The target is a DNA methylase from a Nitrospirota bacterium, possibly just one domain of it.

Target sequence (its residues carry no prefix): MTDAERLLWLKICRKQLKGYQFYRQKIIGNYIADFYCPKAKLIIELDGGQHYSGERKWKDRVRDEYMRSMGIKVLRFSDKEIFRNLRGIIEEIWSYLYL

Starting antibody Fv (heavy chain H: and light chain L:, each numbered sequentially): VH: EVKLHQSGAELVNPGASVKISCKAPGYTFSKYNMEWVKQRPGHGLEWIGEIFPKLGTTNYNEKFKDKATFTADTSSNTAYMQLSSLTSDDSAVYYCAKFSDDYWGQGTTVTVSS VL: DIELTQSPSSMYASLGERVTITCKASQDIVGTLNWFQQKPGKSPKTLIYHASKLEDGVPSRFSGSGSGQDYSLIISSLEFEDMGIYYCLQNFDTPLTFGGGTKLELK

Folding the sequences together gives this model.
């Protein structure tokens, strides 16, 4: 688990976001989600500080289309965003817990 | 240049209110907390609180809970802080800031006359 | 509230000297600590975020370290333009809190 993943987990674990349960490293079909909230059908993905290529973007689109077909929303954040804007990210996640 | 642009200096009487604006062009205003900071000589930097414009949610430092009120207008990319019931202790430089990046406003000096 | 104890409150140092400023949190803040520099008459400027990550455009002579409750800002070789006041900030929990500041003056 990366430093960014650990930091986010500390803020969402133990139902501390409106009583919603999150799981780490959840298997969904052929994919492993970094974080998953079943009640909200919400996946949160953290991307390390690597760089974007057409292949990476295409893989993300394929993964996201699979999740969307299952009725699951995907939020994607970079590690830099976690380290810089954790509280704003928590507010963003919060907004999907009412959908 | 993406910068935070604050309203100008204020000279006000005790008991009055002031409203400081902070324009934040050039990024998705609604997605980031806007922070408010007070600086007086000899008191360093004090966090007043923040607003998350997308939801309008606020977090106030308890010390300023009855002093400051935050609002945001997402149509104009502008955050506001109103300071009420001003006293000489409120004379300070006030900053808006976006801690997610290295952006600070230029500061707004509020002087409460005696 | 999480208190940050910043040391020293002021100091004099010579050009080329290694300078260390410390910030101790009253609890574990998991690396969620920023360092700012404020030059006279200017707004604060971010130097370091998340304890050790250098903000873009900040000279490499600045570095940060620490974990848990104990954090440091290091200037490896002091330059004239480094004069000013340095602050730490924790952004782990609200209310967000600053250290008391360190005034750095050149000899």
């Amino acid at each position: 688990m990366t430093d960014a993943e650990r930091l986010l987990w500390l803020k969402i674990c133990r139902k501390q976001l409106k009583g919603y349960q999150f799981y780490r490293q959840k298997i969904i079909g052929n994919y492993i989600a970094d974080f998953y909230c079943p009640k909200a059908k919400l996946i949160i993905e953290l991307d390390g500080g690597q760089h974007y290529s057409g292949e990476r973007k295409w893989k993300d689109r394929v993964r996201d289309e699979y999740m969307r077909s299952m009725g699951i929303k995907v939020l994607r954040f970079s590690d830099k965003e976690i380290f810089r804007n954790l509280r704003g990210i928590i507010e963003e996640i919060w907004s999907y817990l009412y959908l | 240049e993406v910068k935070l642009h604050q309203s100008g200096a204020e000279l006000v009487n005790p008991g009055a209110s002031v409203k400081i604006s902070c324009k934040a062009p050039g990024y998705t205003f609604s997605k980031y907390n806007m922070e408010w900071v007070k600086q007086r000589p000899g008191h360093g930097l004090e966090w007043i609180g923040e607003i998350f414009p997308k939801l309008g949610t606020t977090n106030y430092n308890e010390k300023f809970k009855d002093k400051a009120t935050f609002t945001a207008d997402t149509s104009s990319n502008t955050a506001y802080m109103q300071l009420s019931s001003l006293t000489s202790d409120d004379s300070a430089v006030y900053y808006c800031a976006k801690f997610s990046d290295d952006y600070w406003g230029q500061g707004t000096t509020v002087t409460v006359s005696s | 509230d999480i208190e940050l104890t910043q040391s020293p409150s002021s100091m004099y140092a010579s050009l080329g000297e290694r300078v260390t400023i410390t910030c101790k949190a009253s609890q574990d803040i998991v690396g969620t600590l920023n360092w700012f520099q404020q030059k006279p008459g200017k707004s604060p400027k971010t130097l370091i975020y998340h304890a050790s990550k250098l903000e873009d455009g900040v000279p490499s002579r600045f570095s940060g370290s620490g974990s848990g409750q104990d954090y440091s800002l290091i200037i490896s070789s002091l330059e004239f333009e480094d004069m000013g006041i340095y602050y730490c900030l924790q952004n782990f929990d609200t209310p967000l809190t600053f250290g008391g500041g360190t005034k750095l003056e050149l000899k």

All structures and changes in binding described here were predicted by computation, and none was measured.

The first mutant, with asparagine in place of H:Ser30 and tyrosine in place of H:Leu55, was predicted to keep the strength of the starting Fv. Position 30 had no steady contact either way. In CDR-H2, the tyrosine lay against Ser95 as leucine had and added a hydrogen bond to it, while H:Glu35 lost its salt bridge to Arg87. The starting Fv remained the working design.

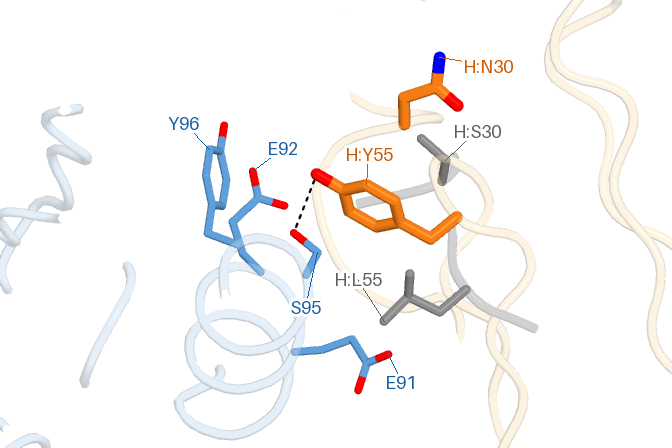
Tyrosine in place of H:Leu55 and asparagine in place of H:Ser30, shown with Glu91, Glu92, Ser95 and Tyr96 (old side chains gray, new ones orange, target residues blue). The close-ups each come from a single predicted structure, whose polar contacts are dashed; the text goes by what most predictions agree on, which may be fewer bonds.

Arginine in place of H:Phe99 with histidine in place of L:Tyr49 made for a far worse predicted binder and was dropped. The CDR-H3 phenylalanine had grazed Arg84, and the framework tyrosine had rested on Phe83 and Arg84. A positive charge near Arg84 may have been unwelcome, but the mutant could not be placed reliably enough to tell.

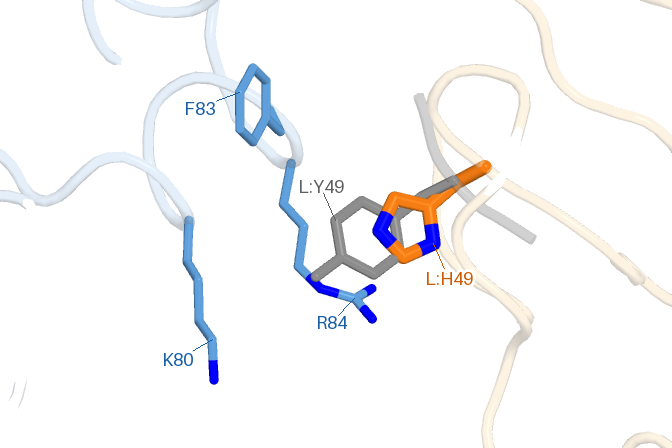
Histidine in place of L:Tyr49, with Lys80, Phe83 and Arg84.

With glutamate in place of H:Ser100 and asparagine in place of L:Tyr49, predicted binding suffered, and neither was kept. The CDR-H3 serine had touched Arg84 and Asn85, with a backbone hydrogen bond to Arg84. Glutamate only leaned on Arg84 and formed no salt bridge. Asparagine held none of the tyrosine's contacts, and L:Lys53 came off Phe83.

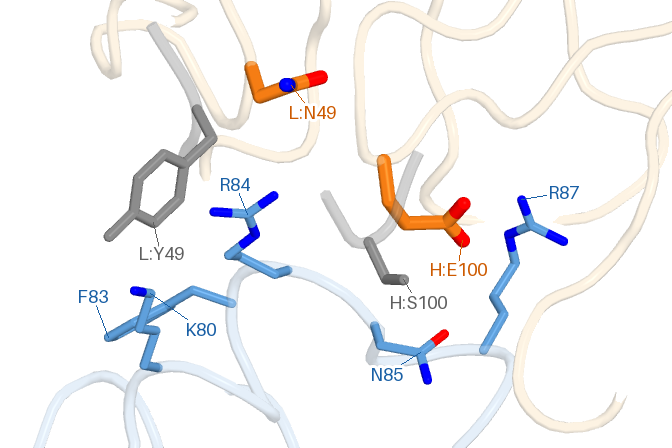
Glutamate in place of H:Ser100 and asparagine in place of L:Tyr49, with Lys80, Phe83, Arg84, Asn85 and Arg87.

Once glycine stood in place of H:Asn33 and serine in place of L:Tyr49, the Fv became a weaker binder in the model, so both were discarded. Glycine gave up the CDR-H1 asparagine's faint contacts with Asn85, Arg87 and Gly88. Serine still reached Phe83 and Arg84, though presumably covering less of them than a ring, and H:Thr57 lost its hydrogen bond to Glu91.

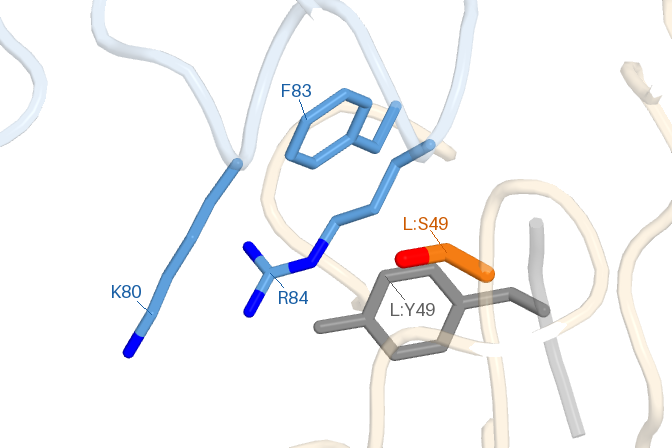
Serine in place of L:Tyr49, with Lys80, Phe83 and Arg84.

Lysine in place of H:Leu55, modeled with aspartate in place of L:Tyr49, appeared to leave binding unaffected, and the working design stood. Lysine only brushed Glu91 and Ser95, where leucine had sat against Ser95. Aspartate left Phe83 but made a salt bridge to Arg84, which may have paid for the missing ring.

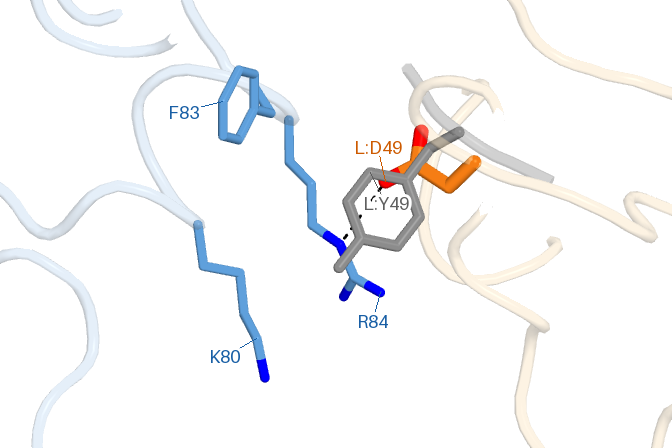
Aspartate in place of L:Tyr49, with Lys80, Phe83 and Arg84.

Phenylalanine in place of H:Lys54 plus lysine in place of L:Glu55 reduced predicted binding and went no further. Both original residues had formed salt bridges, the CDR-H2 lysine with Glu92 and the CDR-L2 glutamate with Arg84. Phenylalanine found no lasting contact, and the new lysine set a positive charge beside Arg84, probably turning attraction into repulsion.

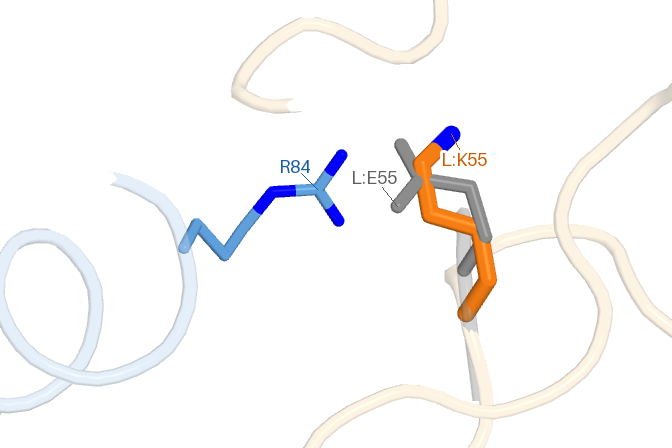
Lysine in place of L:Glu55, with Arg84.

The mutant with glutamate in place of L:Tyr49 and tyrosine in place of L:Leu96 lost predicted strength against the working design and was set aside. Glutamate traded the ring's packing for a salt bridge to Arg84. In CDR-L3, the tyrosine hardly reached Arg87, which leucine had pressed against. The H:Glu35 bridge to Arg87 and the H:Ser100 backbone bond to Arg84 also went.

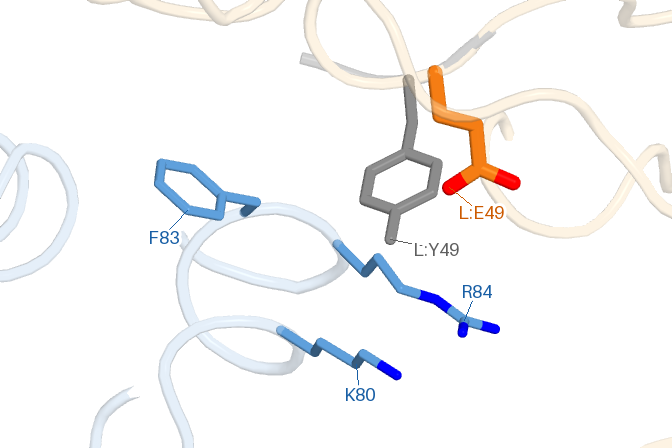
Glutamate in place of L:Tyr49, with Lys80, Phe83 and Arg84.

Threonine in place of H:Phe52 with arginine in place of H:Asp101 gave a worse predicted binder and was not adopted. The CDR-H2 ring had covered Gly88 and Glu91, while threonine reached only Glu91. Glycine leaves a flat patch on a helix, which a ring probably fills well. Position 101 only skimmed Arg84 before and after, though its charge was now positive.

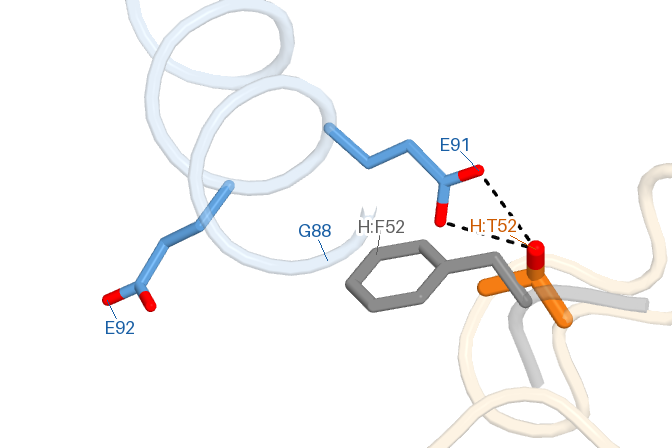
Threonine in place of H:Phe52, with Gly88, Glu91 and Glu92.

With histidine in place of L:Tyr49 and phenylalanine in place of L:Leu96, computed binding suffered, and the pair was dropped. Histidine stayed on Arg84 but lost Phe83, with no salt bridge in return. Phenylalanine met Arg87 as leucine had. H:Asn33 gained contacts with Arg87 and Gly88, while H:Glu35 let go of Arg87.

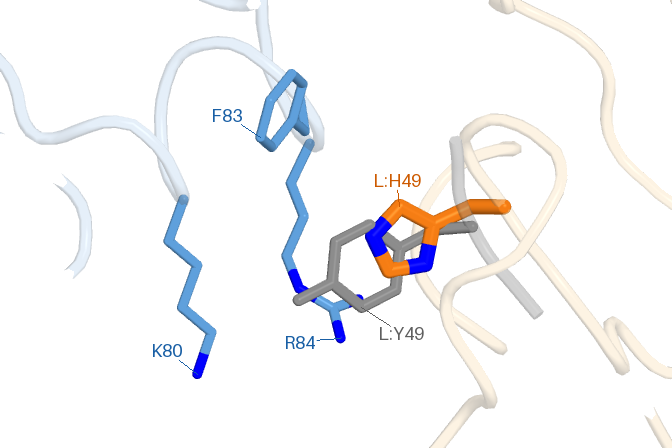
Histidine in place of L:Tyr49, with Lys80, Phe83 and Arg84.

Once glutamate was put in place of L:Tyr49 and phenylalanine in place of L:Lys53, the predicted binding was neither tighter nor weaker, so the working design stayed. Glutamate left Phe83 but lay along Arg84 and paired with its charge. The new CDR-L2 ring took over the lysine's contact with Phe83. Since this glutamate had fared worse alongside tyrosine at L:96, the accompanying replacement seemed to matter.

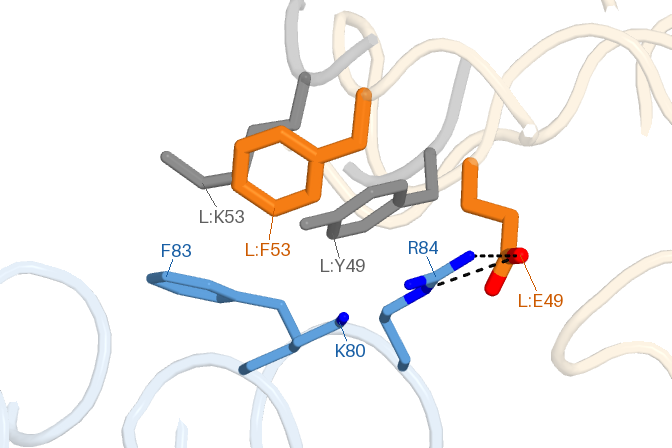
Glutamate in place of L:Tyr49 and phenylalanine in place of L:Lys53, with Lys80, Phe83 and Arg84.

Tyrosine in place of H:Glu35, modeled with arginine in place of H:Phe52, appeared to impair binding severely and was discarded. Tyrosine only grazed Arg87, where glutamate had made a salt bridge. Arginine kept the ring's contact with Glu91, lost Gly88 and brought its charge close to Arg87. Removing an acid and adding a base around the same arginine was a likely cause.

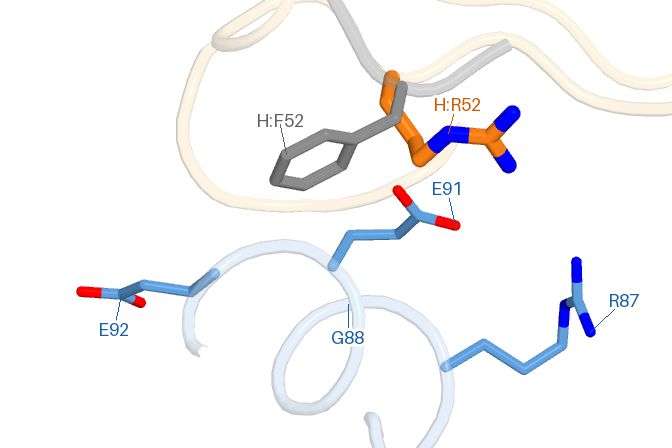
Arginine in place of H:Phe52, with Arg87, Gly88, Glu91 and Glu92.

Glycine in place of H:Asn59 plus asparagine in place of H:Asp101 did not alter predicted binding and was not carried forward. Both sites were marginal: glycine lost a faint contact with Glu91, and position 101 still only brushed Arg84. The H:Glu35 bridge to Arg87 disappeared too, suggesting that this bridge alone was not decisive.

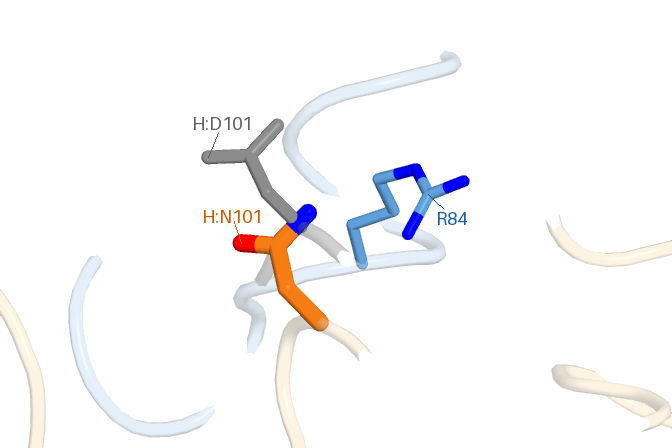
Asparagine in place of H:Asp101, with Arg84.

The mutant with histidine in place of H:Tyr32 and arginine in place of L:Tyr49 lost a great deal of predicted strength and was dropped. In CDR-H1, histidine preserved the tyrosine's contact with Asn85. Arginine gave up Phe83 and lay against the like charge of Arg84, making it the likelier culprit, though H:Phe52 also slipped off Gly88.

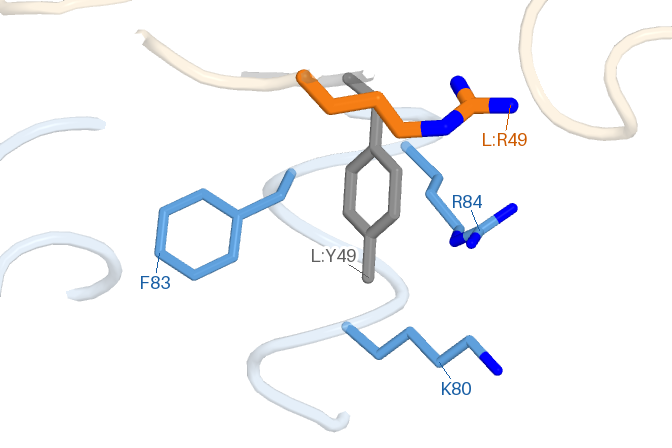
Arginine in place of L:Tyr49, with Lys80, Phe83 and Arg84.

Serine in place of H:Thr57 with tryptophan in place of L:Leu96 made for an essentially unchanged binder in the prediction, and the working design was retained. Serine's hydroxyl maintained the CDR-H2 hydrogen bond to Glu91, while tryptophan lost the leucine's hold on Arg87. New contacts from H:Asn59 to Arg87 and H:Phe99 to Arg84 may have offset the loss of the H:Glu35 and H:Lys54 salt bridges.

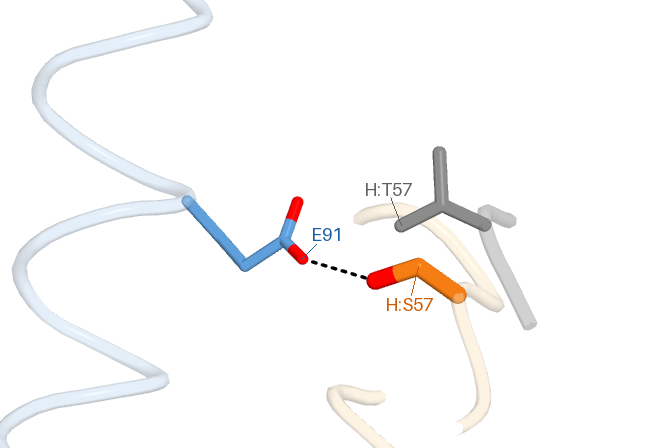
Serine in place of H:Thr57, with Glu91.

With lysine in place of L:Tyr49 and threonine in place of L:Asn91, predicted binding suffered badly, and neither was kept. Threonine skimmed Arg87 much as the CDR-L3 asparagine had. Lysine lost the tyrosine's packing and put a positive charge near Arg84, and L:Lys53 left Phe83. The echo of arginine at this position pointed to charge repulsion.

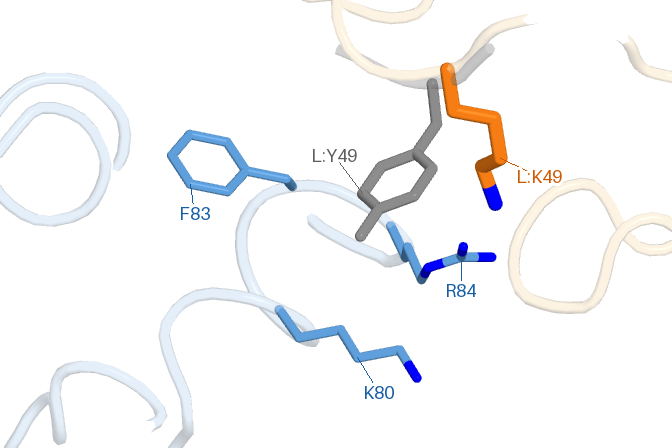
Lysine in place of L:Tyr49, with Lys80, Phe83 and Arg84.

Once phenylalanine was put in place of H:Leu55 and alanine in place of H:Ser100, the Fv became a tighter predicted binder and the new working design. The ring spanned Glu91 and Ser95, where leucine had met only Ser95. Alanine lost Asn85 but kept the packing and backbone hydrogen bond at Arg84, which evidently needed no hydroxyl. Credit could not be divided, and tyrosine at H:55 had earlier brought no gain in another pairing.

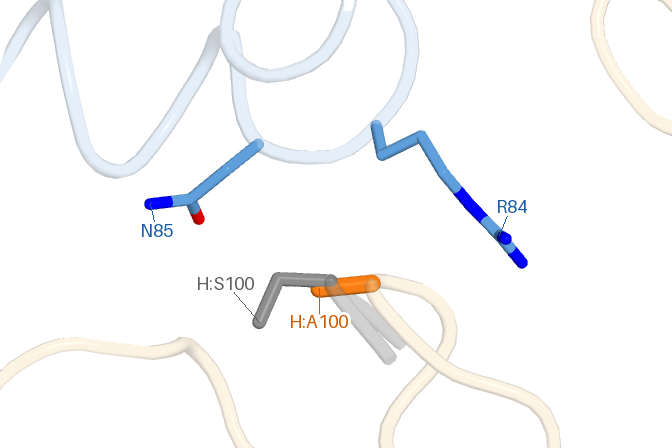
Alanine in place of H:Ser100, with Arg84 and Asn85.

Serine in place of H:Glu50, modeled with isoleucine in place of H:Phe52, appeared to impair binding relative to this new working design and was set aside. The CDR-H2 glutamate had lain against Arg87 in a salt bridge, whereas serine offered only a hydrogen bond. Isoleucine held Glu91 but left Gly88, like the other replacements there. New contacts from H:Asn33 to Arg87 apparently did not compensate.

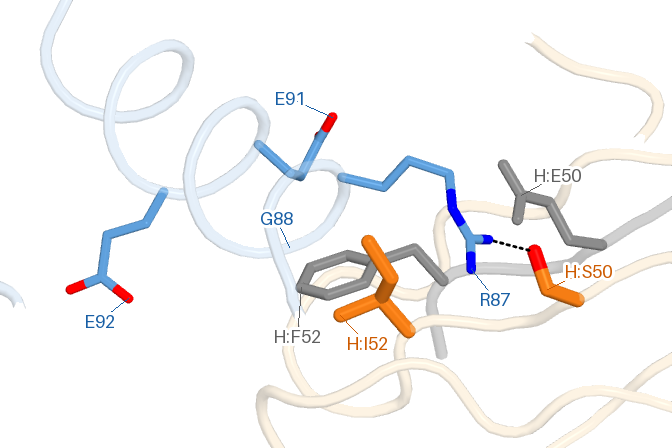
Isoleucine in place of H:Phe52 and serine in place of H:Glu50, with Arg87, Gly88, Glu91 and Glu92.

Tyrosine in place of H:Asn33 plus histidine in place of L:Val30 boosted predicted binding, and both were carried forward. Asparagine had only grazed Arg87 and Gly88, but tyrosine rested on Arg87 and Glu91 and hydrogen bonded to Glu91. In CDR-L1, histidine touched Leu10 just as valine had. The contacts pointed to the tyrosine, although it was never tried alone.

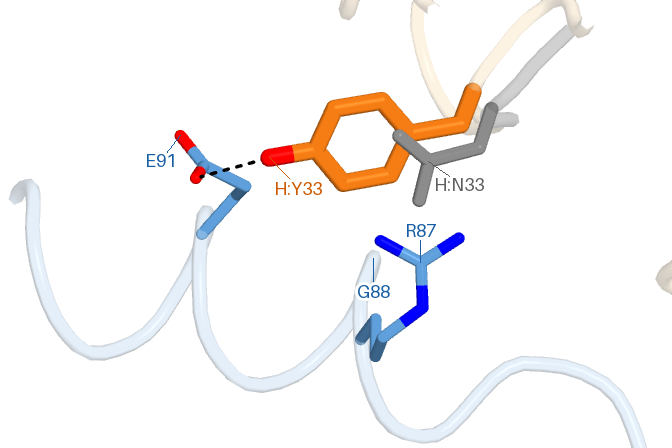
Tyrosine in place of H:Asn33, with Arg87, Gly88 and Glu91.

That mutant was the best overall, carrying H:Tyr33, H:Phe55, H:Ala100 and L:His30. It had a confidently modeled interface and was predicted to bind far better than the starting Fv.

Final sequence: VH: EVKLHQSGAELVNPGASVKISCKAPGYTFSKYYMEWVKQRPGHGLEWIGEIFPKFGTTNYNEKFKDKATFTADTSSNTAYMQLSSLTSDDSAVYYCAKFADDYWGQGTTVTVSS VL: DIELTQSPSSMYASLGERVTITCKASQDIHGTLNWFQQKPGKSPKTLIYHASKLEDGVPSRFSGSGSGQDYSLIISSLEFEDMGIYYCLQNFDTPLTFGGGTKLELK

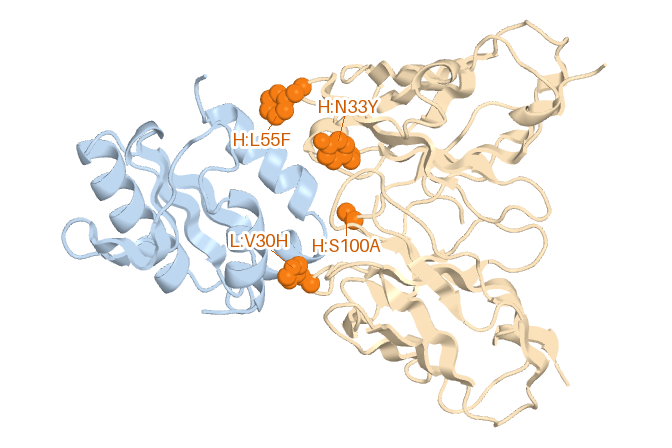
The final complex, with the target pale blue, the binder pale orange and the side chains that differ from the start as orange spheres.

Bearing in mind that every replacement came in a pair, the predictions favored acids facing the target's Arg84 and Arg87, with aromatic rings covering the helical surface around them. Arg84 was met by L:Glu55 and by a small residue at H:100 that kept its backbone hydrogen bond. Tyrosine at L:49 covered both Phe83 and Arg84, and only mutants with an acid there ever matched it. Arg87 was met by H:Glu50 and H:Glu35, with L:Leu96 alongside.

Along Gly88, Glu91 and Ser95, the models favored tyrosine at H:33, phenylalanine at H:52 and H:55, and a hydroxyl at H:57. H:Lys54 paired with Glu92, and the light chain held the other helix through L:Thr32 on Leu7, L:His30 on Leu10, and L:Phe92 and L:Asp93 at Lys11.

The predictions argued against shrinking the ring at H:52, or giving up the one at L:49 for a smaller neutral residue. Above all, they argued against new positive charge near Arg84 or Arg87, a feature of every mutant with a large predicted loss.